Mutations in a minibinder designed against a Pseudomonadota sulfurtransferase

The target is a sulfurtransferase from Pseudomonadota.

Target sequence: MTGHFAGDVSPQQAWQRLSDTPDAVLLDVRTKAEWVFVGGPDLGGLGRTVVQIEWQTFPGLARNPAFVEDVRARGVATSRPVYVICRSGVRSRAAAEALAEVGYTTHNVADGFEGQLDAAGHRGVGGWRAAGLPWKQT

Starting binder sequence: SEEDRKPLTYEEVEAKVKRFFFLIPIILGNLDDDQEKAKRAAKEYASIYRQLMYNSDKIPPKVLRNVKFAYSVVMG

Predicted structure:
Amino acid sequence: MTGHFAGDVSPQQAWQRLSDTPDAVLLDVRTKAEWVFVGGPDLGGLGRTVVQIEWQTFPGLARNPAFVEDVRARGVATSRPVYVICRSGVRSRAAAEALAEVGYTTHNVADGFEGQLDAAGHRGVGGWRAAGLPWKQT
Amino acid sequence: SEEDRKPLTYEEVEAKVKRFFFLIPIILGNLDDDQEKAKRAAKEYASIYRQLMYNSDKIPPKVLRNVKFAYSVVMG
């Protein structure tokens, strides 16, 4: 069956969908460095974990050539709805579209974890963290 | 490069350590919006790492462990 990119959802909508749908997956496509130094969403209150597979890797930020294979290897079957998140929504849109091409139903979490830059070059207006959703930093 | 293998004073090493950690938010903050800036910052980051490793005898052991850990996470 052909997959489907279902477009953007707000962080609050993604949280509600994950809460209501046990099979749904939150897929964080940021770099490992972002997980370690910035932190990320916390699904522990739902008894679940965030799946992390990098879309682009350091040092050259080349596309991860094993991205789809890595997602499948983490047990994310194509029957599971996938909500993709990155820092501000850019990488995660590309990743959501790539997964849709290979049979997944995907959504992009608008504004990502930290939100987009505003006109002054600051983050914090939108995103998962600004929405007050559960998150952690290590 | 020859620049990466020059002896540094203790003051220069301290400044390079500070710059090394200062670059992390610059690299990570530009991944979605300006990947060329992130790449330029990562190149400087790698150069500073090599300079610090060449001068590692002037770095306190705890700081050296933190530098190595941060580099492996960012660049590994």

All structures and effects described here are computed from a structural model, and none has been verified by measurement.

The first mutant, Leu31Ala, is disfavored by the calculation. In the starting design, Leu31 of the binder's first helix lies against Glu34, Phe58, Leu61 and Arg91 of the target. With alanine, the model finds no reliable binding arrangement, probably because a methyl group cannot fill the space between these side chains. The starting design remains the incumbent, the best so far.

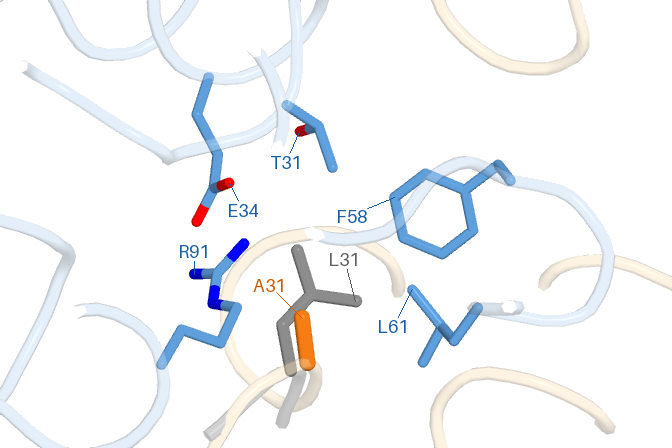
Leu31Ala beside target Glu34, Phe58, Leu61 and Arg91, with the old side chain in gray, the new one in orange and the target's residues in blue. In every panel, a dashed line is a polar contact in that particular model; the text counts only contacts that most of the models share.

Predicted binding is weaker for Leu28Met/Asp32Val/Ala70Arg, which cannot be placed with confidence. Binder Leu28 normally rests on target Ala33, Glu34 and Phe37, whereas Ala70 only grazes Phe37. Asp32, in the loop after the first helix, hydrogen-bonds to target Ser88 and forms a salt bridge with Arg91. Valine can do neither, a plausible cause, although the mutations are not tested separately.

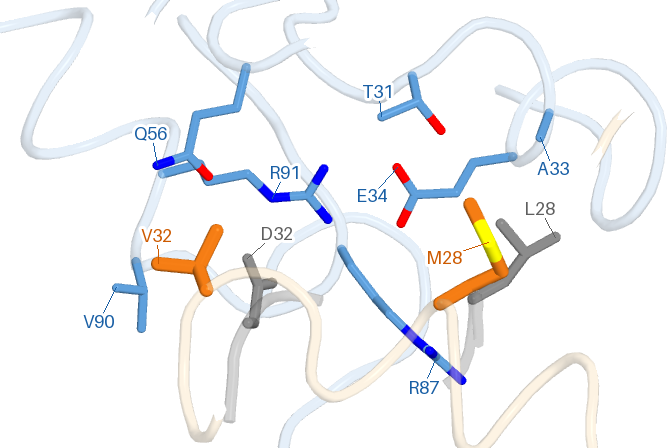
Leu28Met and Asp32Val near target Ala33, Glu34, Arg87, Val90 and Arg91.

With Ala70Lys/Val73Ile/Val74Ile, all in the third helix, the modelled interaction gets stronger. Lys70 packs against target Phe37, and the isoleucines keep the valines' partners, Ala33 and Phe37, plus Val36 for Ile73. Longer side chains may cover this nonpolar patch more fully, though none can be credited alone. Elsewhere, binder Asp32 gains hydrogen bonds to the backbone of target Arg87 and Arg91, while binder Ile24, Asp33 and Gln35 lose some packing. This mutant becomes the incumbent.

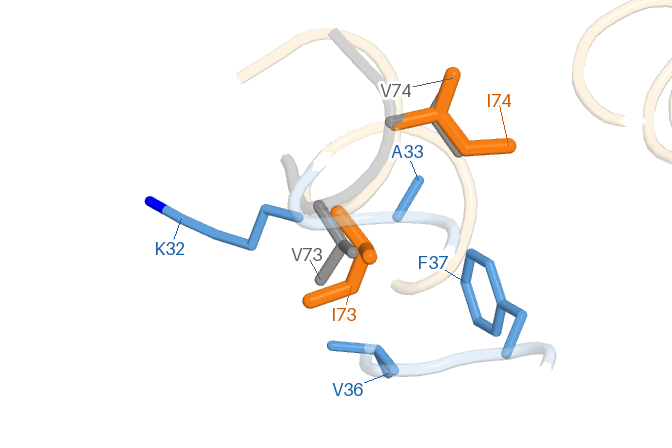
Val73Ile and Val74Ile with target Lys32, Ala33, Val36 and Phe37.

Asp33Glu/Phe69Tyr is predicted to be beneficial. In the binder's loop, Glu33 preserves the aspartate's salt bridge to target Arg123, adds a hydrogen bond to Ser88 and packs against Leu117. Tyr69 meets target Phe37 just as phenylalanine did. The contacts point to glutamate's longer reach as the explanation, but the tyrosine may also contribute. Both mutations are carried forward.

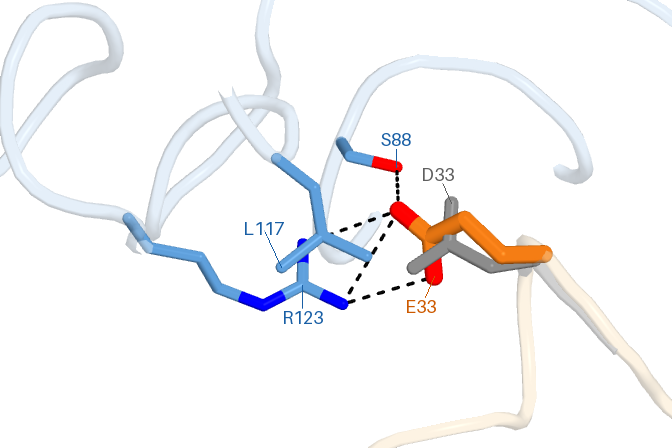
Asp33Glu among target Ser88, Leu117 and Arg123.

For Leu28Tyr/Gln35His, the predicted effect is strongly negative, and no dependable complex emerges. In the incumbent, Leu28 sits against target Ala33, Phe37 and Phe58, with its backbone hydrogen-bonded to Arg87. Gln35, in the second helix, hydrogen-bonds to target Gln56. A rigid tyrosine ring may fit poorly in the leucine's place, and histidine may not reproduce the glutamine's bond. Neither is kept.

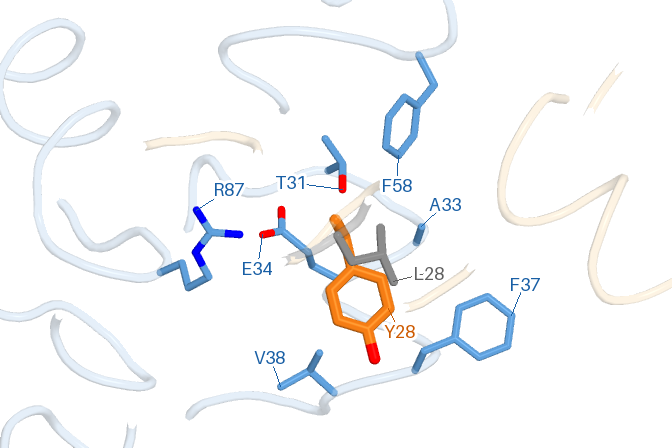
Leu28Tyr near target Ala33, Phe37, Phe58 and Arg87.

The calculation heavily disfavors Leu31Val/Asp32Ile/Ile73Leu, again leaving the binder's position uncertain. Valine shortens the side chain that reached target Phe58 and Leu61, and Leu73 alters the branching against Ala33, Val36 and Phe37. Ile32 removes a carboxylate that paired with target Arg91 and accepted hydrogen bonds from the backbone of Arg87, Ser88 and Arg91. Such a run of backbone NH groups suits an anion and is probably poorly served by a hydrocarbon.

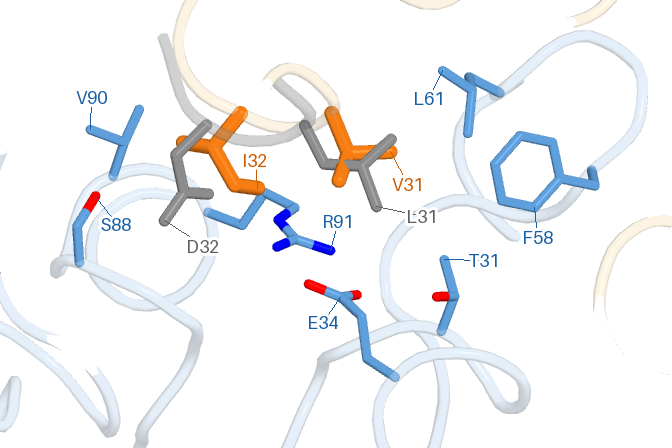
Leu31Val and Asp32Ile laid onto the earlier design's pose, near target Phe58, Leu61, Ser88 and Arg91.

The single mutation Ala42Ile is favored by the calculation. From the binder's second helix, alanine touches only target Phe58, whereas isoleucine also reaches Pro59 and Leu61. This target loop appears to offer nonpolar surface that the smaller residue leaves unused, and covering it would explain the gain. Ile42 joins the incumbent.

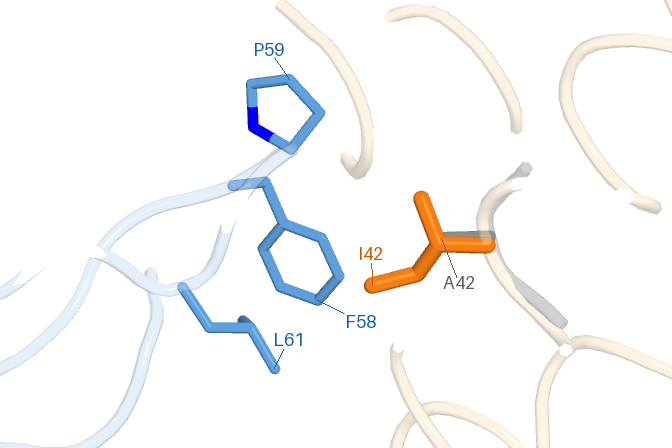
Ala42Ile with target Phe58, Pro59 and Leu61.

Ile24Phe, in the first helix, makes the modelled interaction weaker. Ile24 has only marginal contact with target Phe37, and the new ring does pack against it, as does binder Tyr69. However, binder Leu28 loses its contact with Phe37, Ile73 with Val36, and Gln35 with Leu61. The bulkier residue seems to win its place at the expense of other packing, and isoleucine is retained.

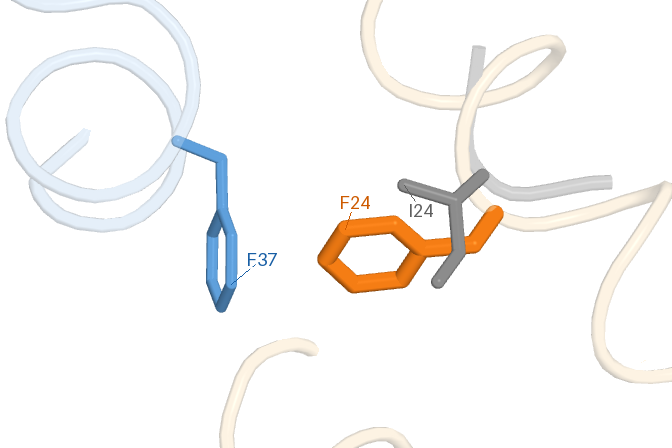
Ile24Phe beside target Phe37.

Predicted binding is much weaker with Ile24Val/Leu31Phe/Asp32Ile, for which the model settles on no convincing arrangement. Val24 trims a residue that hardly reaches target Phe37. More likely causes are Phe31, which may be the wrong shape for the space between target Glu34, Phe58, Leu61 and Arg91, and Ile32, which again forfeits the aspartate's hydrogen bonds and salt bridge. The incumbent stands.

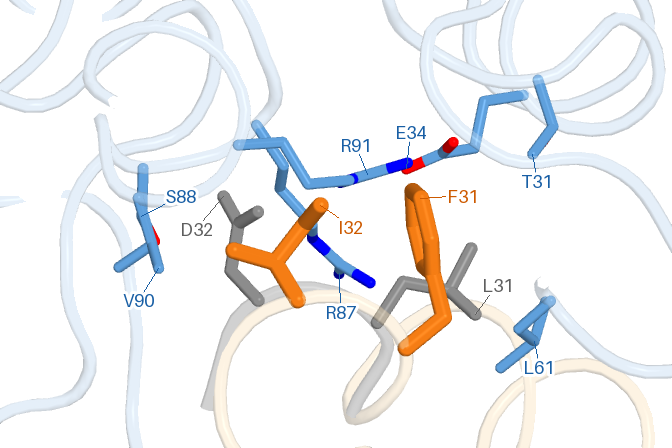
Leu31Phe and Asp32Ile superimposed on the earlier design's pose, near target Glu34, Leu61, Ser88 and Arg91.

Lys39Arg is predicted to be neutral. Both side chains extend from the binder's second helix to lie against target Leu61, and arginine adds a hydrogen bond to the backbone of Gly60. The bond may merely replace one with water, giving little net return. The mutation is not adopted here.

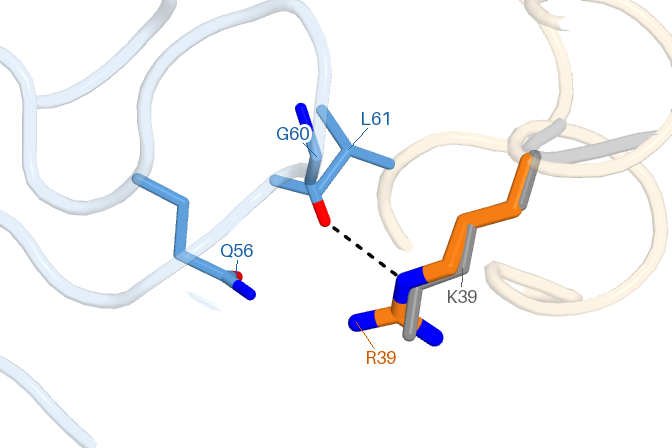
Lys39Arg with target Gln56, Gly60 and Leu61.

The predicted effect of Asn30Tyr/Gln35Trp/Met75Val is negative. Trp35 spreads over target Gln56, Leu61 and Arg91 but gives up the hydrogen bond to Gln56. Tyr30 loses the asparagine's faint contact with target Arg87, and Val75 scarcely reaches Pro59, on which methionine rested. Binder Ile24 and Leu31 gain contacts with Phe37 and Arg87 respectively, but Leu31 leaves Arg91, Gly29 loses its bond to Arg123, and Asp32 its bond to the Ser88 backbone. The new packing apparently fails to repay these losses, and the mutant is set aside.

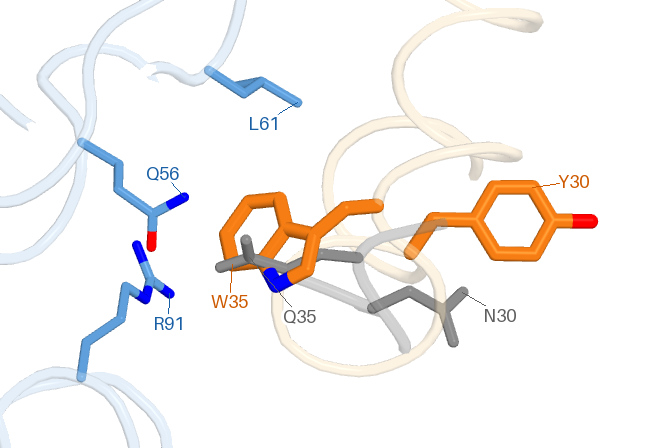
Gln35Trp and Asn30Tyr, with target Gln56, Leu61 and Arg91.

Predicted binding is stronger for Pro25Asp/Lys37Glu/Lys39Arg. Arg39 again bonds to the backbone of target Gly60 and lies on Leu61, while binder Gln35 loses its contact with Leu61. Binder positions 25 and 37 make no lasting contact before or after, and Lys39Arg alone was neutral, so the contacts do not explain the gain. Removing a proline may steady the first helix, or added negative charge may suit the arginine-rich site. All three mutations pass into the incumbent.

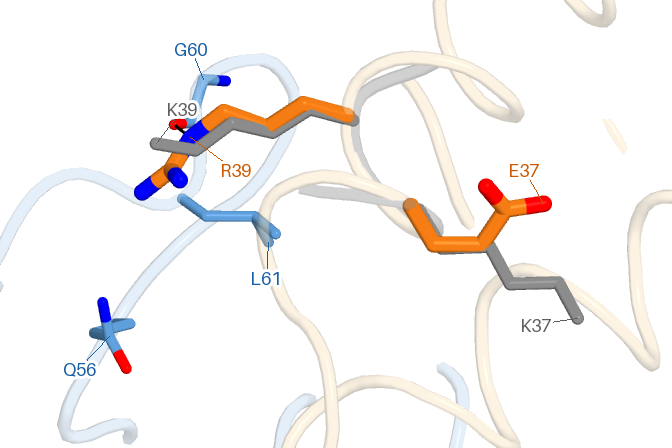
Lys39Arg and Lys37Glu, with target Gln56, Gly60 and Leu61.

Arg5Leu/Ile26Leu/Gly29Asn leaves the modelled interaction essentially unchanged. Binder positions 5 and 26 have no consistent target contact in either form. Asn29 keeps the glycine's backbone hydrogen bond to target Arg123 and adds side-chain bonds to Arg87 and Arg123, but binder Leu28 comes away from Phe58. The incumbent is retained.

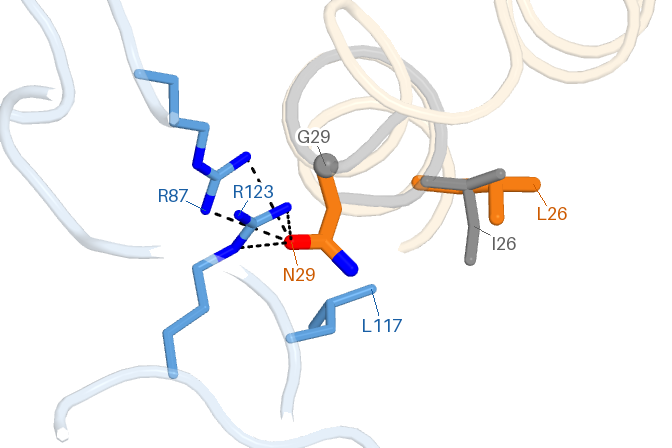
Gly29Asn and Ile26Leu, with target Arg87, Leu117 and Arg123.

Gly29Asn on its own is also predicted to be neutral. The same bonds to target Arg87 and Arg123 appear, and binder Leu28 again loses Phe58, so this exchange can be assigned to the asparagine. The polar gain and the nonpolar loss may roughly cancel. Glycine stays.

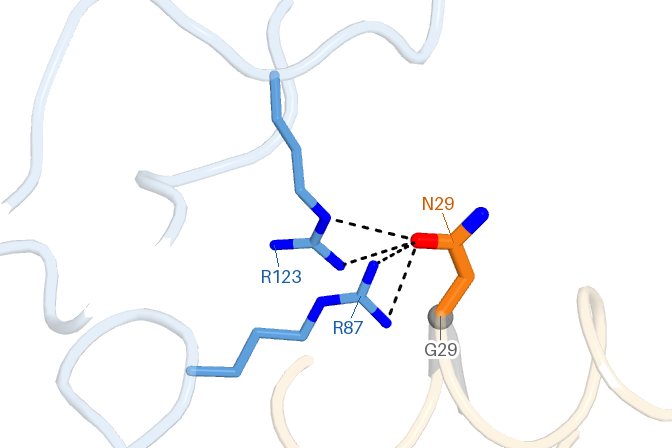
Gly29Asn with target Arg87 and Arg123.

With Gln35Ser/Arg39Tyr/Ile74Val, the modelled interaction gets much weaker. Ser35 no longer bonds to target Gln56 and only brushes Leu61. Tyr39 lies against target Gly60 but lacks the arginine's hydrogen bond and its packing on Leu61. Val74 keeps Phe37 and Phe58 and adds Ala33, while binder Leu28 shifts from Phe58 toward Ala33 and Glu34. A loosened hold on the target loop from Gln56 to Leu61 is a reasonable explanation, though no single mutation can be blamed. None is carried forward.

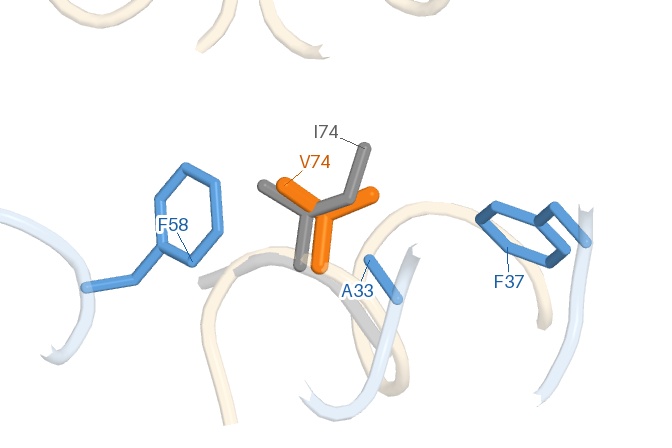
Ile74Val with target Ala33, Phe37 and Phe58.

The calculation shows no clear preference between Tyr10Glu/Ala15Glu/Ile73Val and the incumbent, which stays. The glutamates, early in the first helix, make no persistent target contact, nor did the residues they replace. Val73 covers target Ala33, Val36 and Phe37 as isoleucine does. Either branched residue seems adequate here, and extra negative charge does not appear to help automatically.

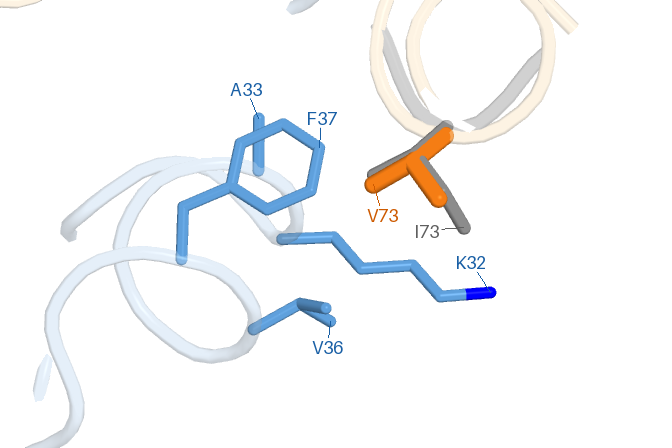
Ile73Val with target Lys32, Ala33, Val36 and Phe37.

Leu28Gln/Glu33Ala/Gln35Asn is predicted to be highly deleterious and yields no trustworthy complex. Gln28 puts a polar amide where leucine met target Phe37 and Phe58. Ala33 in the binder cannot maintain the glutamate's salt bridge to target Arg123 or its hydrogen bond to Ser88, and Asn35 may fall short of Gln56. Any of these could contribute, and the incumbent is unchanged.

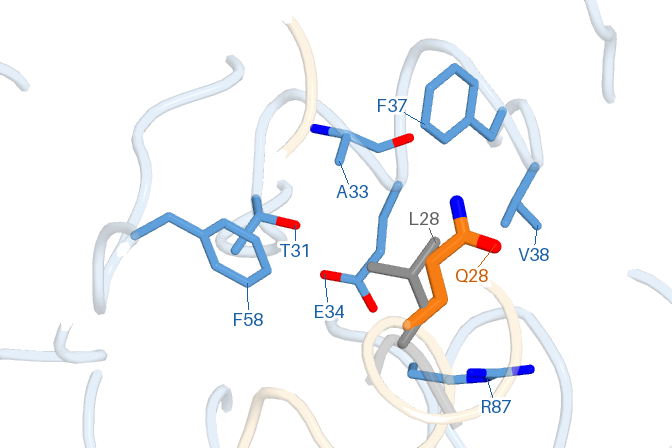
Leu28Gln placed on the earlier design's pose, near target Ala33, Phe37, Phe58 and Arg87.

The best design overall is therefore the starting sequence with Pro25Asp/Asp33Glu/Lys37Glu/Lys39Arg/Ala42Ile/Phe69Tyr/Ala70Lys/Val73Ile/Val74Ile. Its predicted binding is much stronger than that of the start, and its interface is modelled with confidence.

Final binder sequence: SEEDRKPLTYEEVEAKVKRFFFLIDIILGNLDEDQEEARRAIKEYASIYRQLMYNSDKIPPKVLRNVKYKYSIIMG

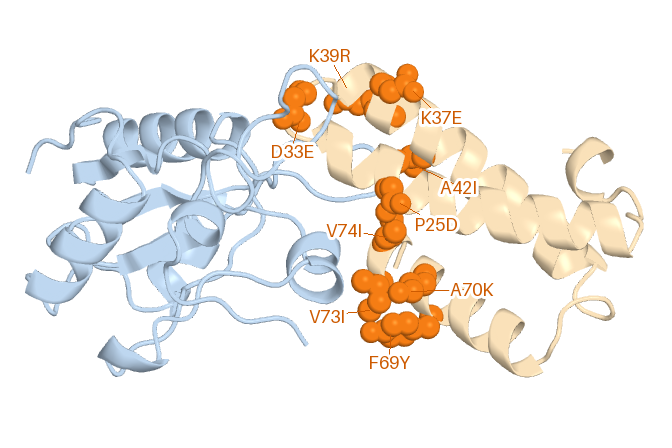
The whole final complex, with the target in pale blue, the binder in pale orange and the side chains that differ from the start as orange spheres.

The predictions favor a binder that combines an acidic loop with well-fitted nonpolar side chains. Binder Asp32 engages the target backbone at Arg87, Ser88 and Arg91 and pairs with the Arg91 side chain, while Glu33 reaches Ser88, Leu117 and Arg123. Every mutant lacking either carboxylate is disfavored, although each carries other mutations too. Beside them, leucine is preferred at position 31, between target Glu34, Phe58, Leu61 and Arg91, and at position 28, against Phe37 and Phe58. The evidence is most direct at 31, where alanine alone is deleterious in the model.

Around this center, the calculation favors isoleucine at binder position 42 to cover target Phe58, Pro59 and Leu61. The best design holds the same loop through Gln35, bonded to Gln56, a long basic residue at 39, and packing from Ile27 and Met75. The helical patch of target Ala33, Val36 and Phe37 suits branched aliphatic residues at binder positions 73 and 74, flanked by Lys70 and Ile24. The predictions argue against shrinking Leu31, replacing the loop's acids with nonpolar residues, crowding Phe37 with an aromatic ring at position 24, or adding contacts that displace existing ones.